# Substitutions in a nanobody against a thioredoxin-like protein

A phenylalanine on a β-strand was the landmark of this site, with a lysine and a serine on either side and a helix nearby. The target was a thioredoxin-like fold domain-containing protein from Flavobacteriales, possibly just one domain of it, and the binder was a nanobody. All structures and binding outcomes here were computed, and none was measured.

Target sequence: MKNWLFLLFCLTFTFVQAQFDLKDFNQQFKQNSKPIFLYFSTDWCGVCKIQEKEIEKHPTIKSKLNTDFYYIKLNGESEEVIEFLDQKYQPNSQNKTHSFVTEFVPNKDIAFPLWIILDENLEVLGKFSGLIKKKNFEQLFIQIKKE

Starting nanobody: QVQLVESGGGLVQAGDSLRLSCAASGRTDSIAIMAWFRQAPGKEREFVAAISRSGSFRYYADSVRGRFTISKDNAKNTVNLRMNSLKSEDTAIYYCAASKSDYIDINNPNANWDYWGQGTQVTVSS

The two are predicted to dock like this:
Amino acid sequence: MKNWLFLLFCLTFTFVQAQFDLKDFNQQFKQNSKPIFLYFSTDWCGVCKIQEKEIEKHPTIKSKLNTDFYYIKLNGESEEVIEFLDQKYQPNSQNKTHSFVTEFVPNKDIAFPLWIILDENLEVLGKFSGLIKKKNFEQLFIQIKKE
Amino acid sequence: QVQLVESGGGLVQAGDSLRLSCAASGRTDSIAIMAWFRQAPGKEREFVAAISRSGSFRYYADSVRGRFTISKDNAKNTVNLRMNSLKSEDTAIYYCAASKSDYIDINNPNANWDYWGQGTQVTVSS
């Protein structure tokens, strides 16, 4: 009785978080598959800071990213292992660009911010670099609606 | 390699519609994305619209969104651009382009296109 009530209370507390971490995403995707917006940034990327502010200042965009899709922010130069669903991707010791990024874009062509859009079956719908503004998001959301 | 041939250009009046076609031939299995660009006199070439091989992804420049529709006939390797509500500022040479990469650089949209057509003129009179 106490353990079950404690688990329910803990689940409600996790609903307060604004973003999924990757562990939560891996579990949730298996239960409810939705299209995915993968967003790669770096610590030195000024346009990435502008991109993140663009999302924050438009509540409808932020809301749709967090409710209709999975929105995953990653560091494209992470030194950590990235586990995406059941696959592990290693950092690249000879190149700052993470191997998870190079799964989608060859090293020589990488520009940040980088957006990779996947459907609910993990097929690539689109690859973009640069700033996606409000109208661009609205166009993408219409094309990629789950229903 | 790959050859791209545009057709359907012409002279129309403002408010009219026009349909451009781009036929791809040669080693078309390597093409991942196709696009339309345009170049007005005295201006740099600008991105208009792109479509993926499957047709599942479409992307438009702000200036044409809602007026232009890009579509694809997968069986014929033909990409079409239906242009509605044409304006005088749509006057340009329209180019078809193709890339082996399905990667679009929004900040430099002229980069990374492997093949280009010779263009078709669209003139919109007021």

Numbering runs sequentially along each chain and follows no antibody scheme. At the start, the nanobody's CDR3 lay along the target's K127, F128 and S129, while CDR2 and nearby framework residues reached the helix carrying the target's N136, Q139, L140 and Q143. Each mutant made one substitution in the baseline, meaning the best design up to that point.

## 1. N107R in CDR3

N107R was predicted to diminish binding sharply. The binder's N107 had only brushed the target's S129, G130 and L131, and with arginine the complex could not be modelled reliably. A long, charged side chain may have been hard to accommodate beside these uncharged residues.

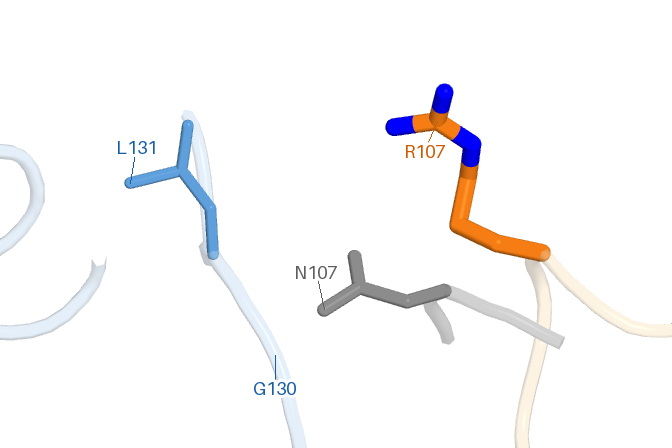
N107R overlaid on the earlier pose near target G130 and L131, with the old side chain gray, the new one orange and target residues blue. Throughout, dashed lines are the polar contacts of just the one model drawn; the discussion ignores those that don't recur across predictions.

## 2. Y103L in CDR3

The Y103L mutant was a better predicted binder and became the baseline. Tyrosine had rested against the target's L114, K127 and S129, hydrogen bonding to S129 and the backbone of D109. Leucine gave up those bonds and settled against the target's D109, K127, F128 and S129. Elsewhere, binder F57 gained contact with target G126, and binder D105 lost its hydrogen bond to target S129. A compact hydrophobic fit apparently mattered more than the polar contacts it displaced.

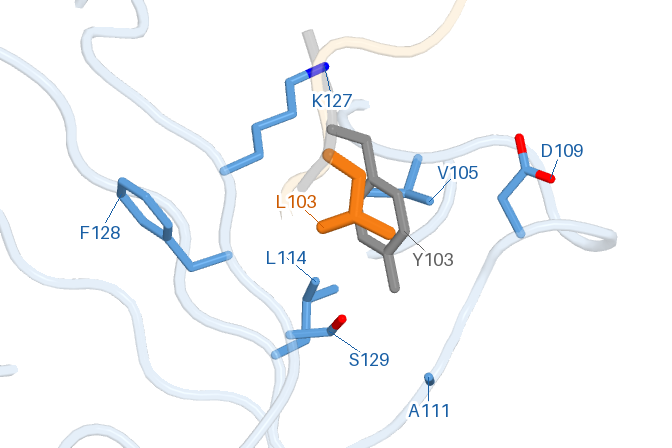
Y103L among target residues including D109, L114, K127, F128 and S129.

## 3. D105T in CDR3

With D105T, predicted binding fell steeply. The binder's aspartate was by now only grazing target S129, yet threonine left the complex without a dependable binding mode. So light a contact did not explain the loss, though aspartate may have helped shape the loop.

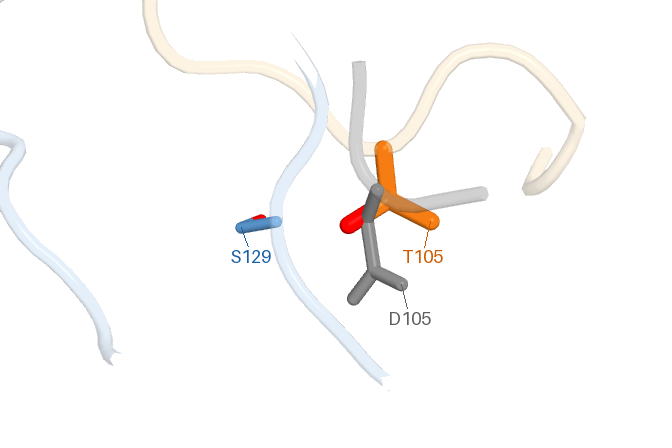
D105T superimposed on the earlier pose beside target S129.

## 4. D102R in CDR3

D102R gave a poorer predicted binder. Aspartate had lain against target K127 and formed a salt bridge with it. The mutant docked differently, with arginine forming salt bridges to the target's D119 and E123 and meeting L125 through close contact and backbone hydrogen bonding. Reversing the charge beside a lysine probably disfavored the original arrangement, and the new partners did not compensate.

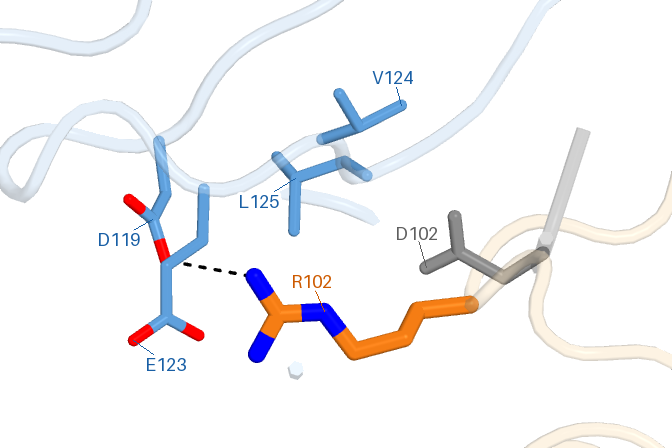
D102R near target D119, E123, V124 and L125, with the old binder overlaid on the new pose.

## 5. D102E in CDR3

Predicted binding also declined with D102E. Glutamate kept the negative charge and still touched target K127, but the salt bridge was gone. Its extra methylene may have carried the carboxylate out of position, suggesting that reach mattered here as well as charge.

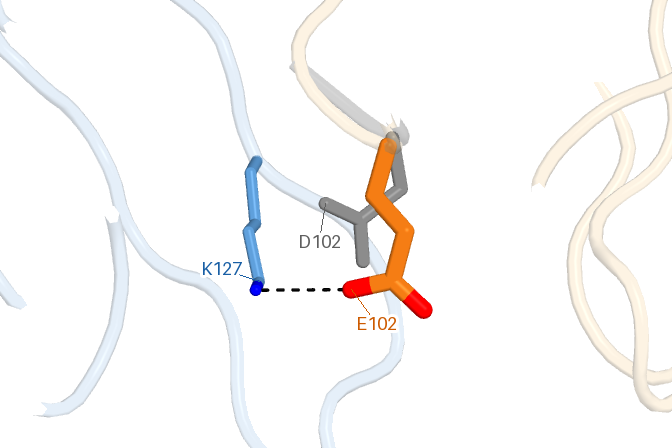
D102E next to target K127.

## 6. Y59N in CDR2

Y59N made for a much poorer predicted binder. Tyrosine had hydrogen bonded to target N136 while leaning against Q139 and L140 on the same helix. Asparagine retained only a faint contact with N136. Although it can form hydrogen bonds, it probably lacked the length and broad ring surface needed to engage this helix.

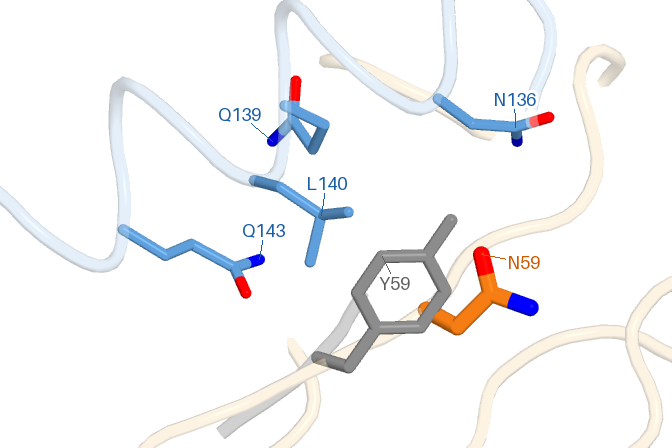
Y59N facing target N136, Q139, L140 and Q143.

## 7. I104D in CDR3

The I104D substitution was predicted to diminish binding. Isoleucine had sat against target F128 while its backbone hydrogen bonded to the backbones of K127 and S129, much as neighboring β-strands pair. The mutant adopted another pose, in which aspartate had no lasting contact with the target. Burying a carboxylate against an aromatic ring is costly, which may explain the move.

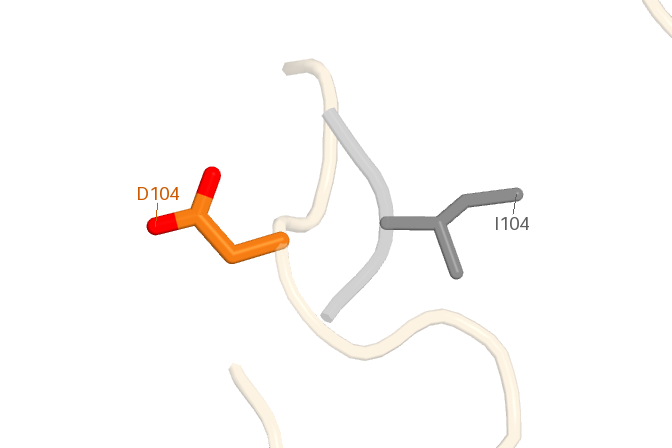
I104D with the old binder overlaid on the new pose, and no target residue close enough to be drawn.

## 8. I106A in CDR3

I106A was a poorer predicted binder than the baseline. Alanine preserved the backbone hydrogen bonding to target S129 but lost isoleucine's contacts with the target's F128 and I132. A methyl group was presumably too small to cover that hydrophobic patch.

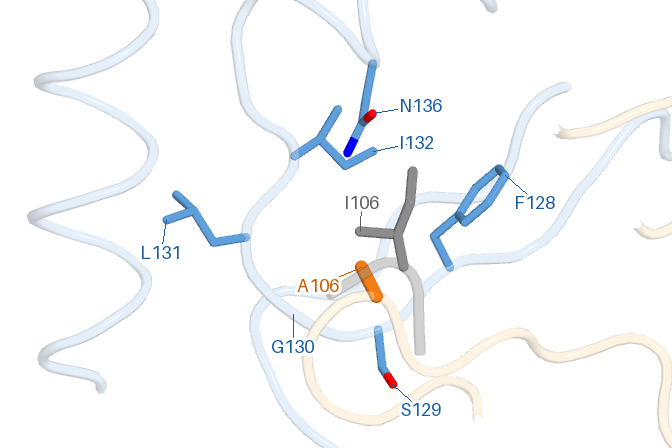
I106A near target residues including F128, S129 and I132.

## 9. I104A in CDR3

Predicted binding suffered heavily with I104A. In place of isoleucine's contact with target F128 and its backbone pairing with K127 and S129, no convincing bound arrangement emerged. Alanine has the same backbone groups, so the larger side chain had probably helped hold this stretch against the target's strand.

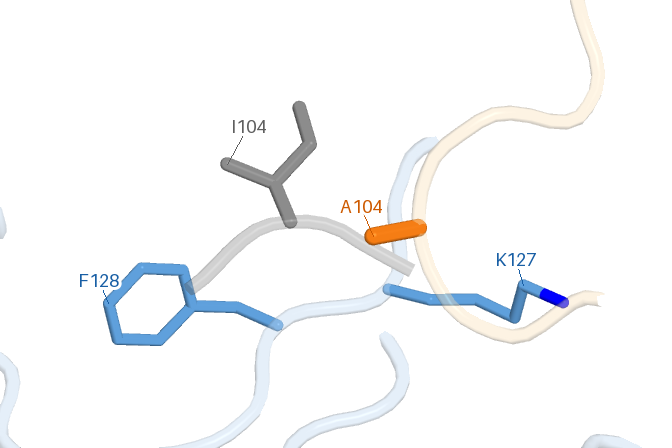
I104A beside target K127 and F128.

## 10. R58T in CDR2

R58T left predicted binding essentially unchanged, and the baseline stayed. Arginine had bonded to target Q143 through its backbone. Threonine kept that interaction and added further hydrogen bonding to Q143. The addition brought no evident benefit, perhaps because such a bond merely replaces one with water.

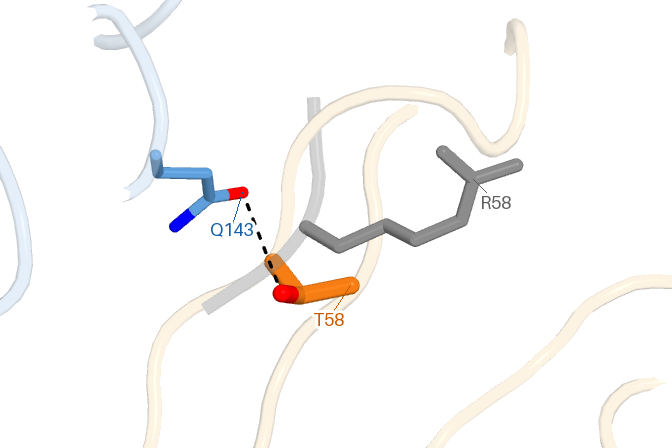
R58T alongside target Q143.

## 11. S56G in CDR2

The S56G mutant was predicted to bind about as well as the baseline and was not kept. Serine had made no consistent contact, and glycine only skimmed target Q143. The serine side chain seemed to contribute little.

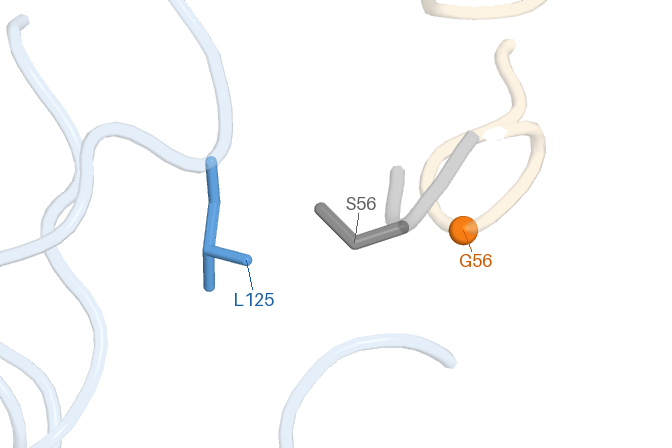
S56G in the vicinity of target L125.

## 12. I106L in CDR3

I106L was predicted to boost binding, and it joined Y103L in the baseline. Like isoleucine, leucine nestled against the target's F128 and I132 and kept the backbone hydrogen bonding to S129. The unchanged partners did not explain the gain. Leucine branches one carbon farther from the backbone, which may have allowed a more comfortable fit while retaining the bulk that alanine lacked.

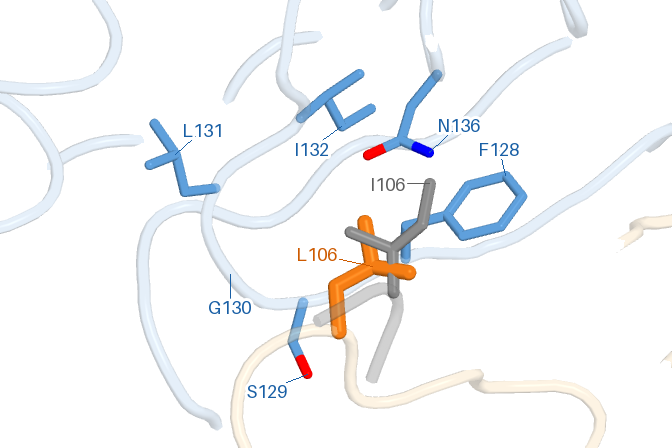
I106L among target residues including F128, S129, G130 and I132.

## 13. N107F in CDR3

N107F produced a better predicted binder and was carried forward. Where asparagine had made only glancing contact with the target's S129, G130 and L131, phenylalanine lay against V47, A111, F112, S129 and G130. The ring extended the interface onto a largely nonpolar patch. That character would also account for arginine faring badly here in the starting design.

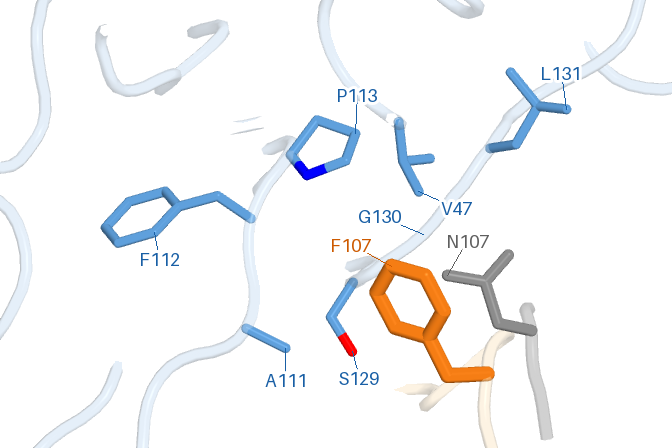
N107F with target residues including V47, A111, F112, S129 and G130.

## 14. I104F in CDR3

I104F lowered predicted binding. Phenylalanine maintained the contact with target F128 and the backbone pairing with K127 and S129, but contacts shifted along the helix. Binder F57 lost touch with target Q143, and binder Y60 took over from Y59 against target Q139. The larger ring may have nudged the nanobody out of its best fit.

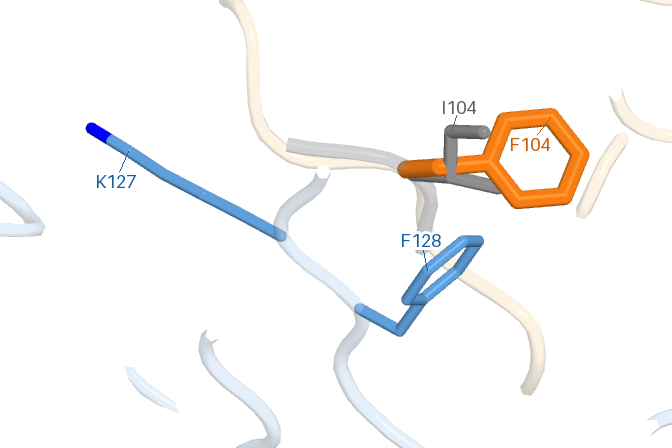
I104F next to target K127 and F128.

## 15. L103W in CDR3

The L103W mutant was a far poorer predicted binder. Leucine had been tucked against the target's K127 and F128, whereas tryptophan yielded no trustworthy complex. Given that leucine had also outperformed tyrosine, this space appeared to suit a modest aliphatic group better than a large aromatic one.

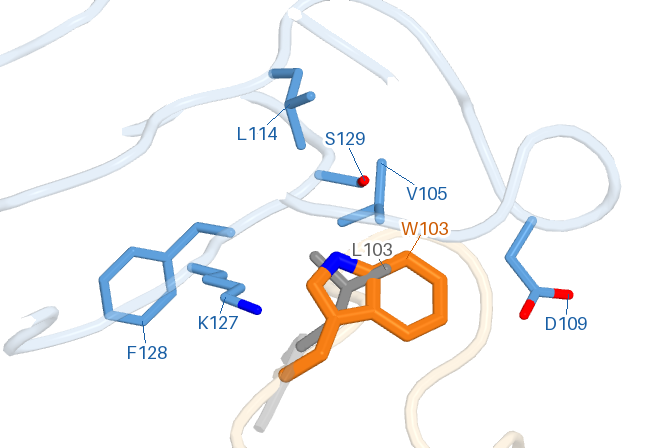
L103W surrounded by target residues including D109, L114, K127 and F128.

## 16. G55I in CDR2

G55I was predicted to diminish binding severely. Glycine had no persistent contact with the target. Isoleucine reached target L125, but binder F57 lost its contact with target G126. Glycine allows backbone angles that β-branched residues resist, so the substitution may have strained CDR2 by more than the new hydrophobic contact could repay.

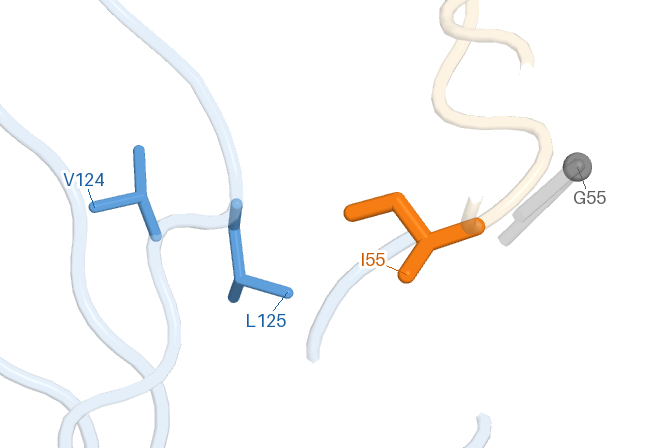
G55I near target V124 and L125.

## 17. I104T in CDR3

Predicted binding dropped a long way with I104T. Isoleucine had covered target F128 and paired with the backbone of K127 and S129, but the threonine mutant could not be placed on the target with any certainty. Threonine is also β-branched, though smaller and more polar. Taken with aspartate, alanine and phenylalanine, it suggested that this position needed both hydrophobicity and a particular size.

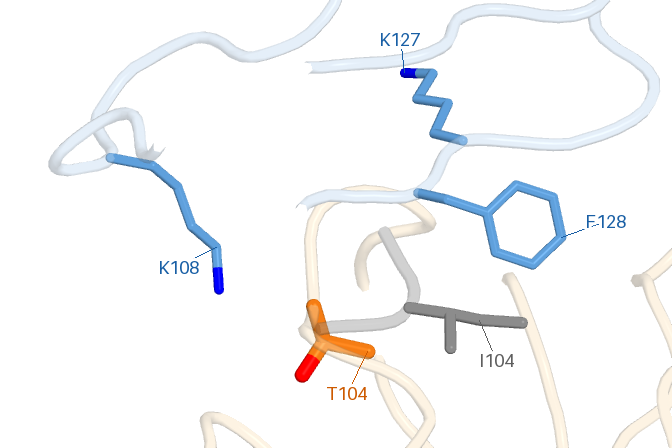
I104T superimposed on the earlier pose near target K108, K127 and F128.

## What the predictions favor for this target

The best design combined Y103L, I106L and N107F. It was a far better predicted binder than the starting nanobody, and its interface was modelled with confidence.

Final nanobody: QVQLVESGGGLVQAGDSLRLSCAASGRTDSIAIMAWFRQAPGKEREFVAAISRSGSFRYYADSVRGRFTISKDNAKNTVNLRMNSLKSEDTAIYYCAASKSDLIDLFNPNANWDYWGQGTQVTVSS

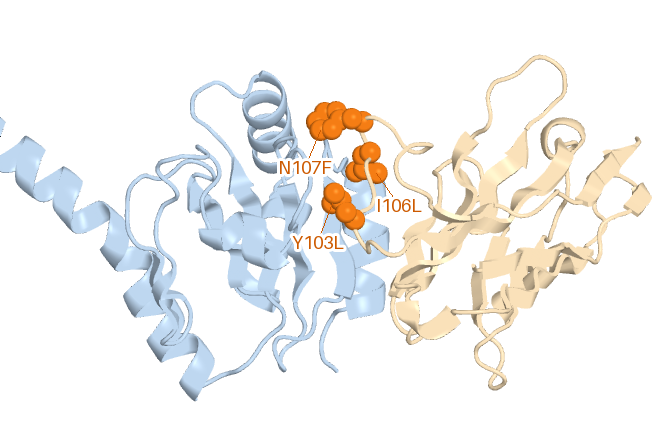
The whole final complex, with the target pale blue, the binder pale orange and the side chains that differ from the start as orange spheres.

The predictions favored a binder that paired with the target's strand and surrounded F128 with hydrophobic side chains. In CDR3, positions 104 and 106 supplied the backbone pairing with target K127 and S129. Isoleucine was preferred at 104, leucine at 103 and 106, and phenylalanine at 107, facing the target's V47, A111 and F112. Aspartate suited 102, where it bridged to target K127, and 105, which was again hydrogen bonded to target S129 in the final model.

CDR2 and the framework held the helix. Binder Y59 offered a ring and a hydrogen bond to target N136, while binder F57, which was never varied, stretched from the target's L125 and F128 to L140, Q143 and I144. Framework Y60 and R65, also untested, met target Q139. Binder positions 56 and 58 tolerated the substitutions tried, without gain.

The predictions argued against large aromatics at binder position 103, smaller, polar or bulkier residues at 104, and arginine at 107. They also disfavored trimming 59 or 106, replacing glycine with a branched residue at 55, and exchanging the aspartate at 102 or 105, even for glutamate at 102.